Editing a minibinder against a putative pre-16S rRNA nuclease

The target is a putative pre-16S rRNA nuclease from unclassified Flavobacteriales.

Target sequence: MSKVIGIDYGKKRIGIAISDIDQKIAFPLITVENNKPIEILKKIIESEKVASIVVGVPINLDGSNTDATEMCFKFHLKLKKEFPKINHFVEDERLTSKLAKRFLNQSHKKKQRGNKKNVDKISASIILENFLIGLN

Starting binder: LSLFGFVLLQAIRAARRGRRRGNYAEAFRALERLLDENPGLSDDDKERIVTAVMAALRAGDDDEESPEAIVRRIA

The predicted pose of the binder on its target:
């Protein structure tokens, strides 16, 4: 299993990114509604050679906890149980949503700037990219 | 002191140490390590510990409940 999945886990939606087989490049893959997320991930893992999953966890700089932090970490623990043969990691995502929004705002395609699905899968690819940089 | 209570106590203490150092990544790593090292905990107990640790970190500043008092209240 060679590819890495990156996840931006949200209450309503999940952004998913995937790497190349050499774990060098992160690609936005899909944004889905948060409805039976384990079943969606099983399908992706079955169709791809996946070695690792990384989940973004927003760690606040001012020390405050958020419901998002707890929710993302609990999802990470659930994935460890459901996919015990895969390696599991967390990545700090505090800046990731801001970077995804900044990337979209700099786009010349203004019609797509407000699309929340683009933000989620781009955020997942930034989470995954940051993780891949730490490997290399 | 139950396994749940012991692990919860250690998790709150470790997480607050990370917070005092300004290192929330350390707090999360310590929490994850404690859960991995205690496979006798049920999944429900692990989720209760995560919830309680997050609440303990959120409380933060003034009149903060001690880890021991939190364990007595929850465990």
């Amino acid at each position: 299993m060679s590819k890495v999945i990156g996840i931006d886990y949200g209450k309503k939606r999940i952004g998913i990114a995937i790497s190349d087989i050499d774990q060098k490049i992160a690609f936005p893959l899909i944004t889905v509604e948060n409805n039976k997320p384990i079943e969606i991930l099983k399908k992706i893992i079955e169709s791809e050679k996946v070695a690792s999953i990384v989940v973004g966890v927003p760690i606040n700089l001012d020390g405050s906890n958020t419901d998002a932090t707890e929710m993302c970490f609990k999802f990470h623990l659930k994935l460890k149980k459901e996919f015990p043969k895969i390696n599991h990691f967390v990545e700090d995502e505090r800046l990731t949503s801001k970077l995804a929004k900044r990337f979209l705002n700099q786009s010349h395609k203004k019609k797509q700037r407000g699309n929340k699905k683009n933000v989620d899968k781009i955020s997942a690819s930034i989470i995954l990219e940051n993780f891949l940089i730490g490997l290399n | 002191l139950s396994l749940f209570g012991f692990v919860l106590l250690q998790a709150i203490r470790a997480a607050r140490r990370g917070r005092r150092r300004g290192n929330y990544a350390e707090a999360f790593r310590a929490l994850e390590r404690l859960l991995d090292e205690n496979p006798g905990l049920s999944d429900d107990d692990k989720e209760r510990i995560v919830t309680a640790v997050m609440a303990a970190l959120r409380a933060g500043d003034d009149d903060e409940e001690s880890p021991e008092a939190i364990v007595r209240r929850i465990a």

All structures and changes in binding described here come from computation, not experiment.

Round 1 makes E32->D in the binder's second helix, and is predicted to stabilize the complex. The shorter acid gives up contact with the target's F73 but keeps a hydrogen bond to H76 and a salt bridge to K80. Binder F28 also gains contact with target V57, and binder M54 with target F73, so the helices may sit more snugly. D32 enters the parent sequence, the best design so far.

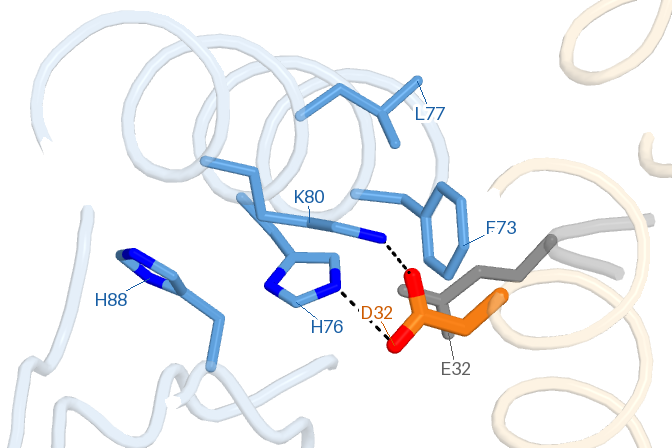
E32->D near target F73, H76 and K80, with the old side chain gray, the new one orange and target residues blue. Only one of the repeated predictions is pictured each time, with dashes for its possible hydrogen bonds; the text counts only contacts that most of the models share.

Round 2, T51->S/R58->K in the third helix, leaves predicted stability about the same. Serine retains threonine's hydrogen bonds to target E70 and K74, suggesting that the hydroxyl matters more than the methyl group. Lysine still rests against target T66, but loses arginine's hydrogen bond to it and the salt bridge to D67. Neither edit is kept.

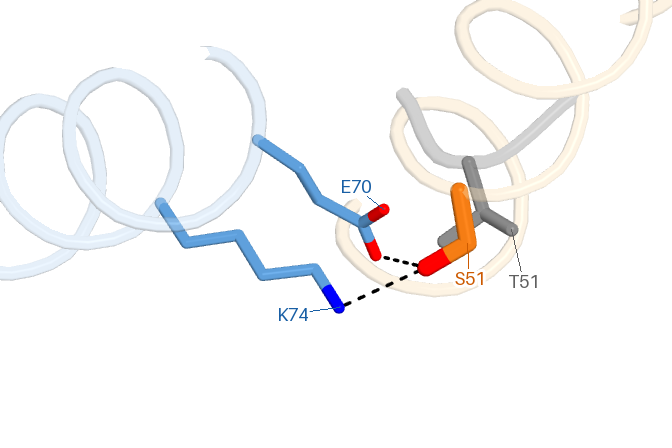
T51->S beside target E70 and K74.

In round 3, Y24->Q/L31->R/E47->Q is predicted to destabilize the complex severely. In the parent, Y24 lies against target I59, L31 meets F73, and E47 only grazes K74. The variant cannot be placed reliably, so its contacts are unknown. Putting polar groups against a hydrophobic surface is a plausible cause.

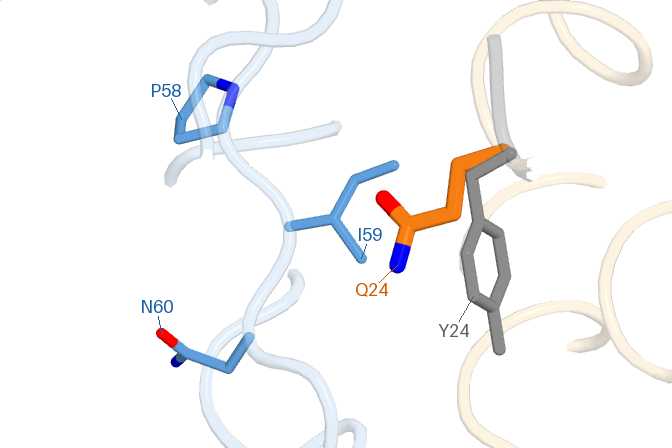
Y24->Q near target P58, I59 and N60, with the variant overlaid on the earlier design's pose.

Round 4 tries R29->Q, with essentially no predicted effect on stability. Although this position is on the second helix, neither side chain makes lasting contact with the target, which probably explains the indifference. The parent keeps R29.

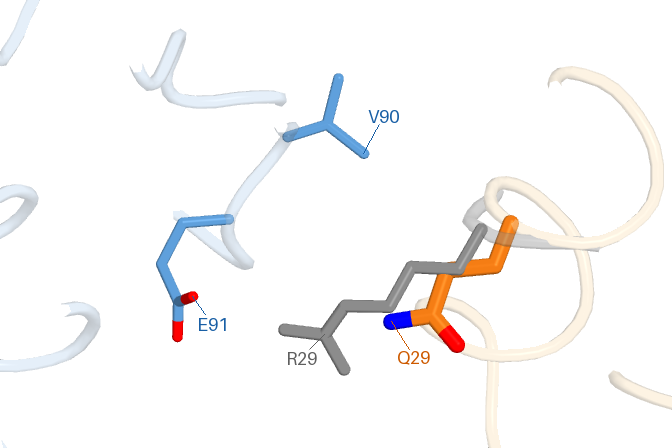
R29->Q with target V90 and E91.

Round 5 combines L31->M/D32->N/E47->R, and a large destabilization is predicted. No dependable binding arrangement emerges. Methionine changes the shape presented to target F73, asparagine removes the charge paired with K80, and arginine puts a positive charge near K74. Any of these could contribute.

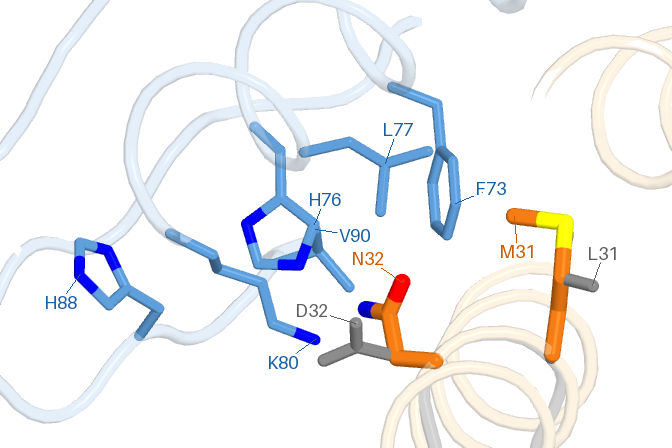
D32->N and L31->M near target F73, H76 and K80, superimposed on the earlier design's pose.

Round 6, D32->N/D36->W, is predicted to destabilize the complex greatly, and the binder's placement becomes uncertain. Both original aspartates form salt bridges with target K80. Neutral replacements would leave that lysine without its acidic partners, though the bulk of tryptophan could also interfere.

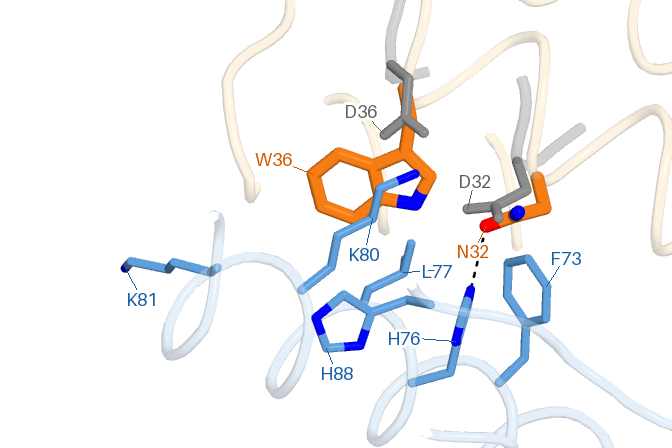
D32->N and D36->W with target H76, L77, K80 and K81.

For round 7, F28->K/T51->K, the prediction is a far less stable complex with no trustworthy geometry. The parent's F28 nestles among target V57, I59, T69 and F73, where burying a charge should be costly. At binder position 51, lysine would replace a hydroxyl bonded to target E70 and K74, and might repel the latter.

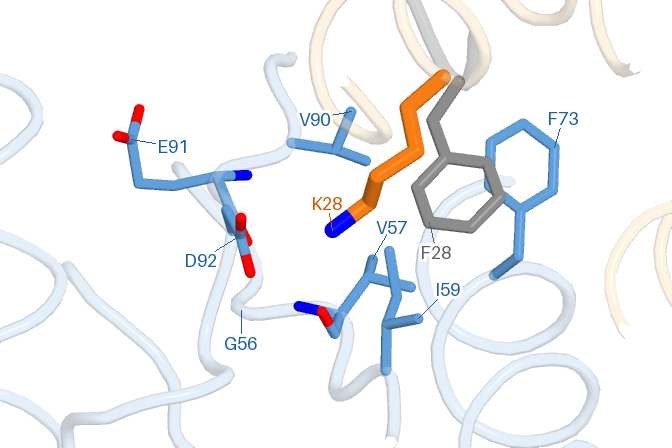
F28->K near target V57, I59 and F73, with the variant laid over the earlier design's pose.

Round 8 makes V50->T in the third helix, which is predicted to destabilize the complex. Valine touches target F73 and K74, whereas threonine holds only F73, and binder F28 also loses contact with that ring. The side chains are similar in shape, so the new hydroxyl may unsettle the local packing in this parent.

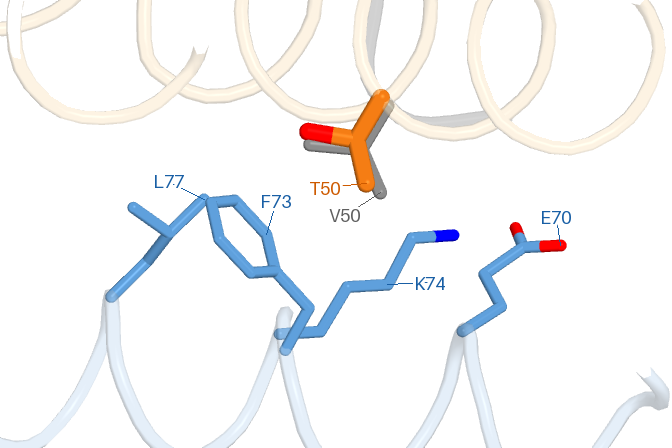
V50->T beside target F73, K74 and L77.

With L35->V/R58->E, round 9 is predicted to destabilize the complex sharply. Valine scarcely reaches target L77, which leucine contacted well. Glutamate keeps the hydrogen bond to target T66 but loses the salt bridge to D67, now a like charge. Elsewhere, the binder gains contact with target T66 and L61 and loses some with V57, E70 and F73, suggesting a shift away from the hydrophobic center.

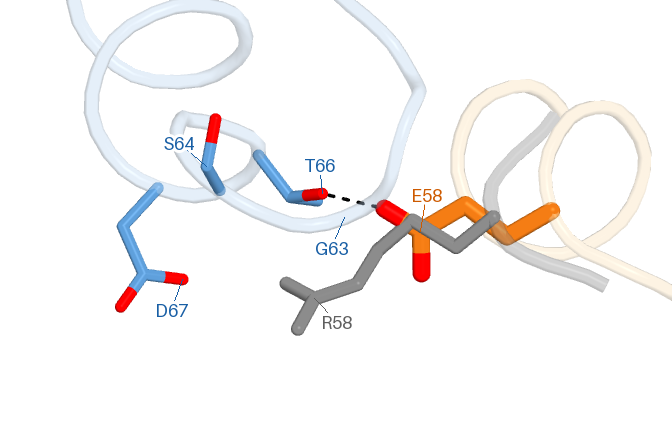
R58->E near target T66 and D67.

Round 10 introduces F28->I/T51->S/D63->Q and is predicted to stabilize the complex. Isoleucine lets go of target V57 but holds I59, T69 and F73, so binder position 28 need not be aromatic. Serine preserves the hydrogen bonds to target E70 and K74, and binder L35 gains contact with target F73. Binder position 63, in a loop, makes no persistent contact before or after. The benefit cannot be assigned to one edit, and all three join the parent sequence.

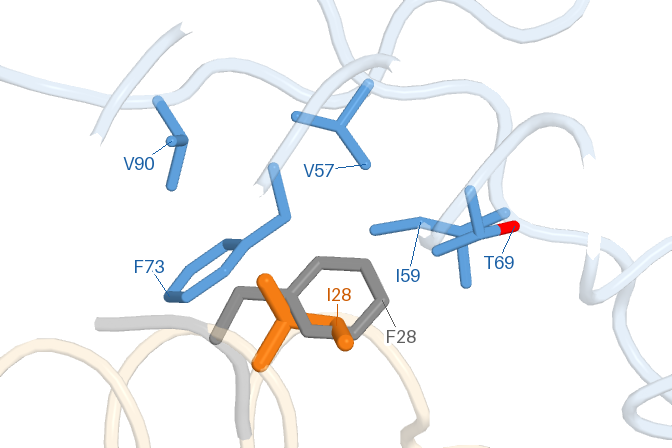
F28->I among target V57, I59, T69 and F73.

In round 11, Y24->K/L31->F lowers the predicted stability. Tyrosine now spans the target's loop residues I59, L61 and G63, while lysine reaches only I59. Phenylalanine meets target F73 as leucine did. Binder D43 also loses its packing against target K81, and binder S51 its hydrogen bond to K74. Poorer coverage of the loop or crowding by the new ring could be responsible.

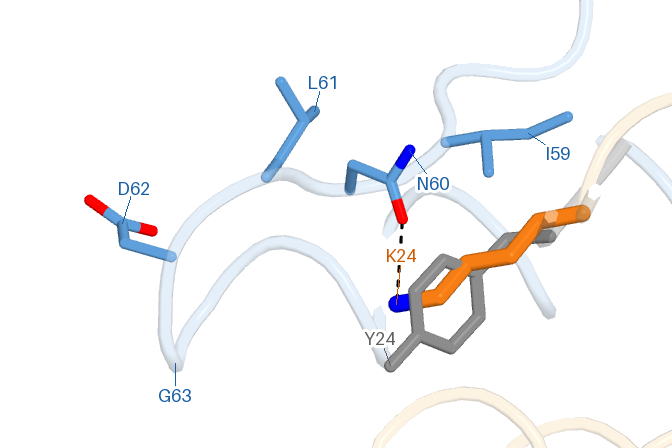
Y24->K along the target loop from I59 to G63.

Round 12, D32->N/A59->R, is predicted to destabilize the complex substantially. Asparagine still touches target F73 and hydrogen-bonds to H76, but loses the packing against H76 and the salt bridge to K80. Binder position 59, in a loop, stays clear of the target. The lost negative charge is the likeliest explanation and fits rounds 5 and 6, although D32->N is not tested alone.

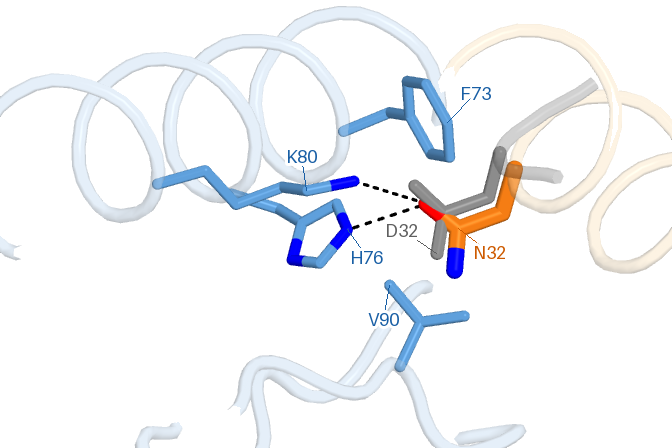
D32->N with target F73, H76 and K80.

Round 13 pairs Y24->N/M54->W, giving a complex predicted to be less stable. Asparagine retains target I59 and L61 but not G63. In the third helix, methionine lies against target T69, E70 and F73, whereas tryptophan trades F73 for T66. A new salt bridge from binder R58 to target E70 appears not to make up for the changes.

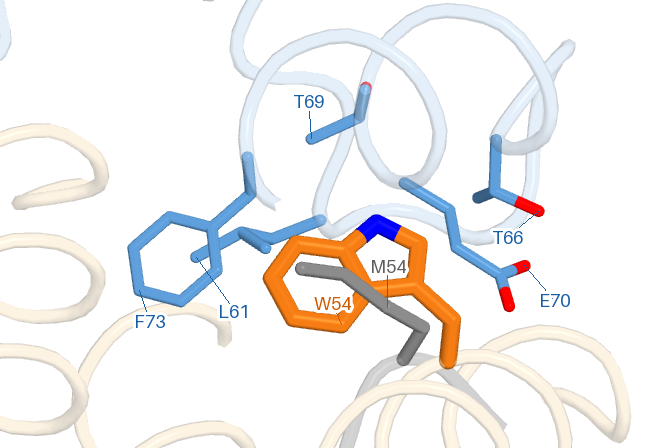
M54->W near target T66, T69, E70 and F73.

Round 14 makes F6->R/E47->D, and the complex is predicted to be stabilized. Position 6, in the binder's first helix, has no regular target contact with either residue. In the third helix, aspartate settles against target K74, which glutamate only brushed, and an acid suits that positive neighbor. Binder Y24 also gains a hydrogen bond to the backbone of target L61. An indirect contribution from R6 remains possible, and both edits pass into the parent sequence.

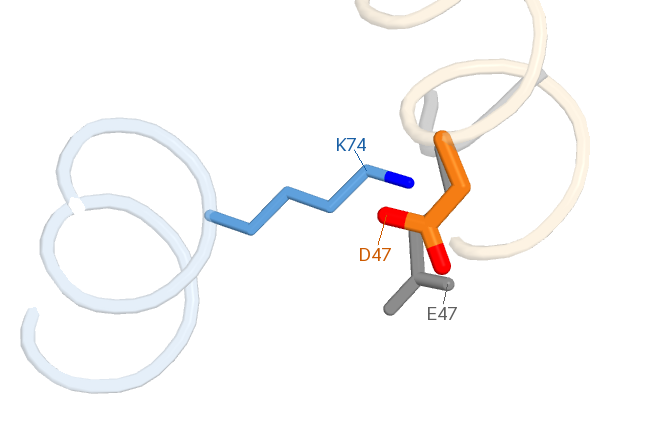
E47->D beside target K74.

In round 15, I28->L/D32->L is predicted to destabilize the complex heavily, leaving the binding mode unresolved. Leucine at 28 stays hydrophobic but alters the shape facing target I59 and F73. Leucine at 32 can supply neither the hydrogen bond to target H76 nor the salt bridge to K80, and seems the more disruptive change.

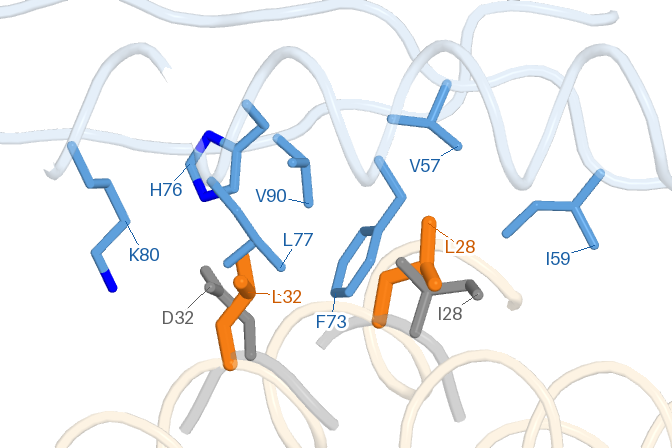
D32->L and I28->L with target I59, F73, H76 and K80.

Round 16, L31->F/L35->Y/V50->T, brings a steep drop in predicted stability. All three binder positions touch target F73 in the parent, but only 31 does afterward: tyrosine keeps just L77, and threonine just K74. Binder Y24 also loses its hydrogen bond to the target backbone. The added rings may be too bulky to fit around F73.

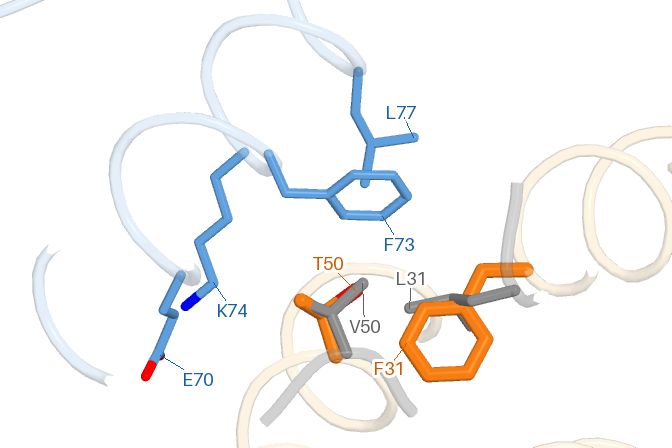
V50->T and L31->F near target F73, K74 and L77.

Round 17 tries D43->S/R58->K, and predicted stability hardly moves. Serine gives up the salt bridge to target K81, lysine gives up the hydrogen bond to T66, and both are left with only glancing contact. Binder L35 also slips off target F73. The contacts do not explain why this costs so little, though the ends of the third helix may simply be forgiving. The parent is unchanged.

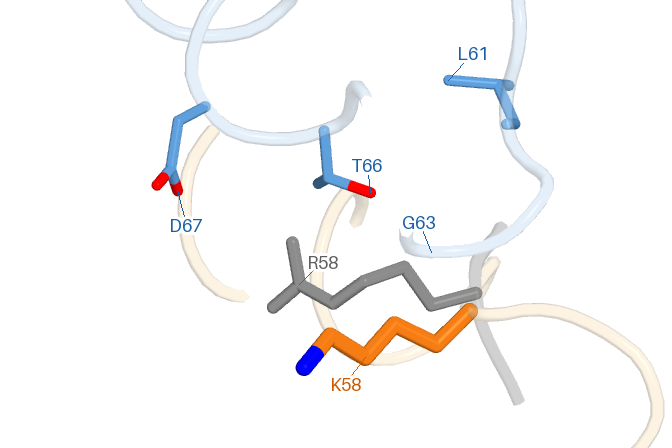
R58->K near target G63, T66 and D67.

Round 18, V50->T/R58->K, is predicted neither to stabilize nor to destabilize the complex appreciably. Lysine touches target T66 without arginine's hydrogen bond. Threonine holds both target F73 and K74, unlike in rounds 8 and 16, so its cost may depend on whether the surrounding sequence preserves that packing. Neither edit is adopted.

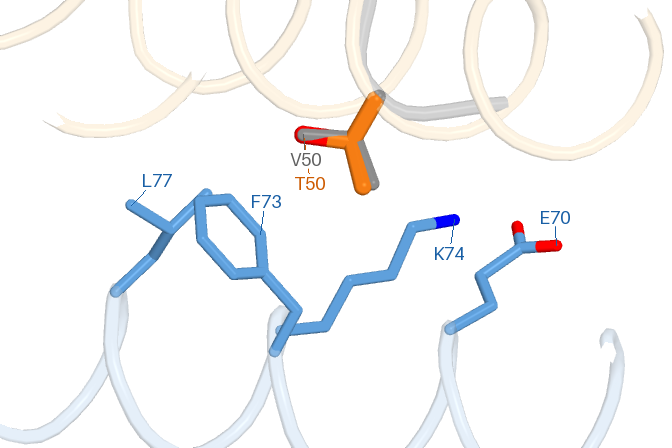
V50->T with target F73 and K74.

Round 19 makes L35->Q/D47->N/R58->L and is predicted to destabilize the complex drastically. The variant has no well-defined position on the target. Glutamine brings a polar group to target F73 and L77, asparagine removes the acid beside K74, and leucine cannot hydrogen-bond to T66. Since position 58 tolerated losing that bond with lysine, the other edits are stronger suspects.

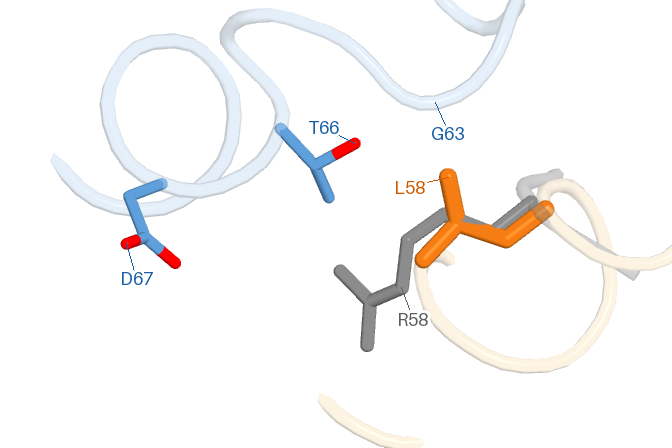
R58->L near target G63, T66 and D67.

The best design is the parent sequence from round 14, carrying F6->R/F28->I/E32->D/E47->D/T51->S/D63->Q. Its interface is modelled with confidence, and its complex is predicted to be far more stable than the starting one.

Final binder: LSLFGRVLLQAIRAARRGRRRGNYAEAIRALDRLLDENPGLSDDDKDRIVSAVMAALRAGDDQEESPEAIVRRIA

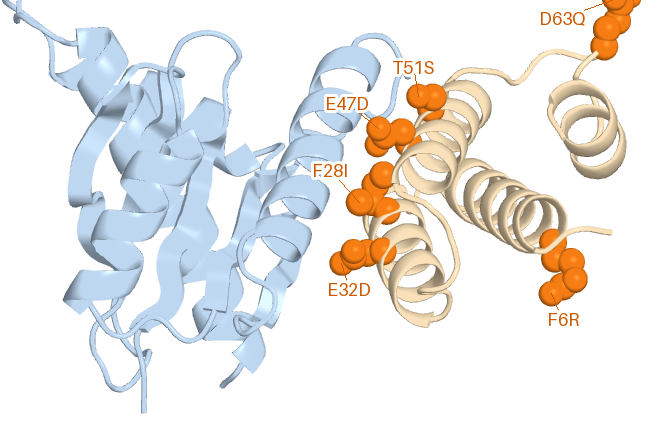
The final complex, with the target pale blue, the binder pale orange and side chains that differ from the start as orange spheres.

The predictions favor a binder whose second and third helices surround target F73 with moderately sized hydrophobic side chains: I28, L31, L35, V50 and M54. Binder I28 also covers target I59, and L35 covers L77. At one edge, binder Y24 lies along the target's I59 and L61 and hydrogen-bonds to the loop backbone.

Around this center, the favored side chains are short and polar. Binder D32 stands out, engaging target H76 and sharing K80 with binder D36. Binder D47 sits against target K74, while a hydroxyl at binder position 51 bonds to target E70 and K74. Binder positions 29, 43 and 58 look more tolerant, at least of the replacements Q, S and K respectively.

The changes to avoid, according to the predictions, are neutralizing binder position 32, replacing Y24 with a polar or charged residue, putting charges or larger rings into the hydrophobic center, and making L35 smaller or more polar. Most of these were tested alongside other edits, so the overall pattern is firmer than the verdict on any single substitution.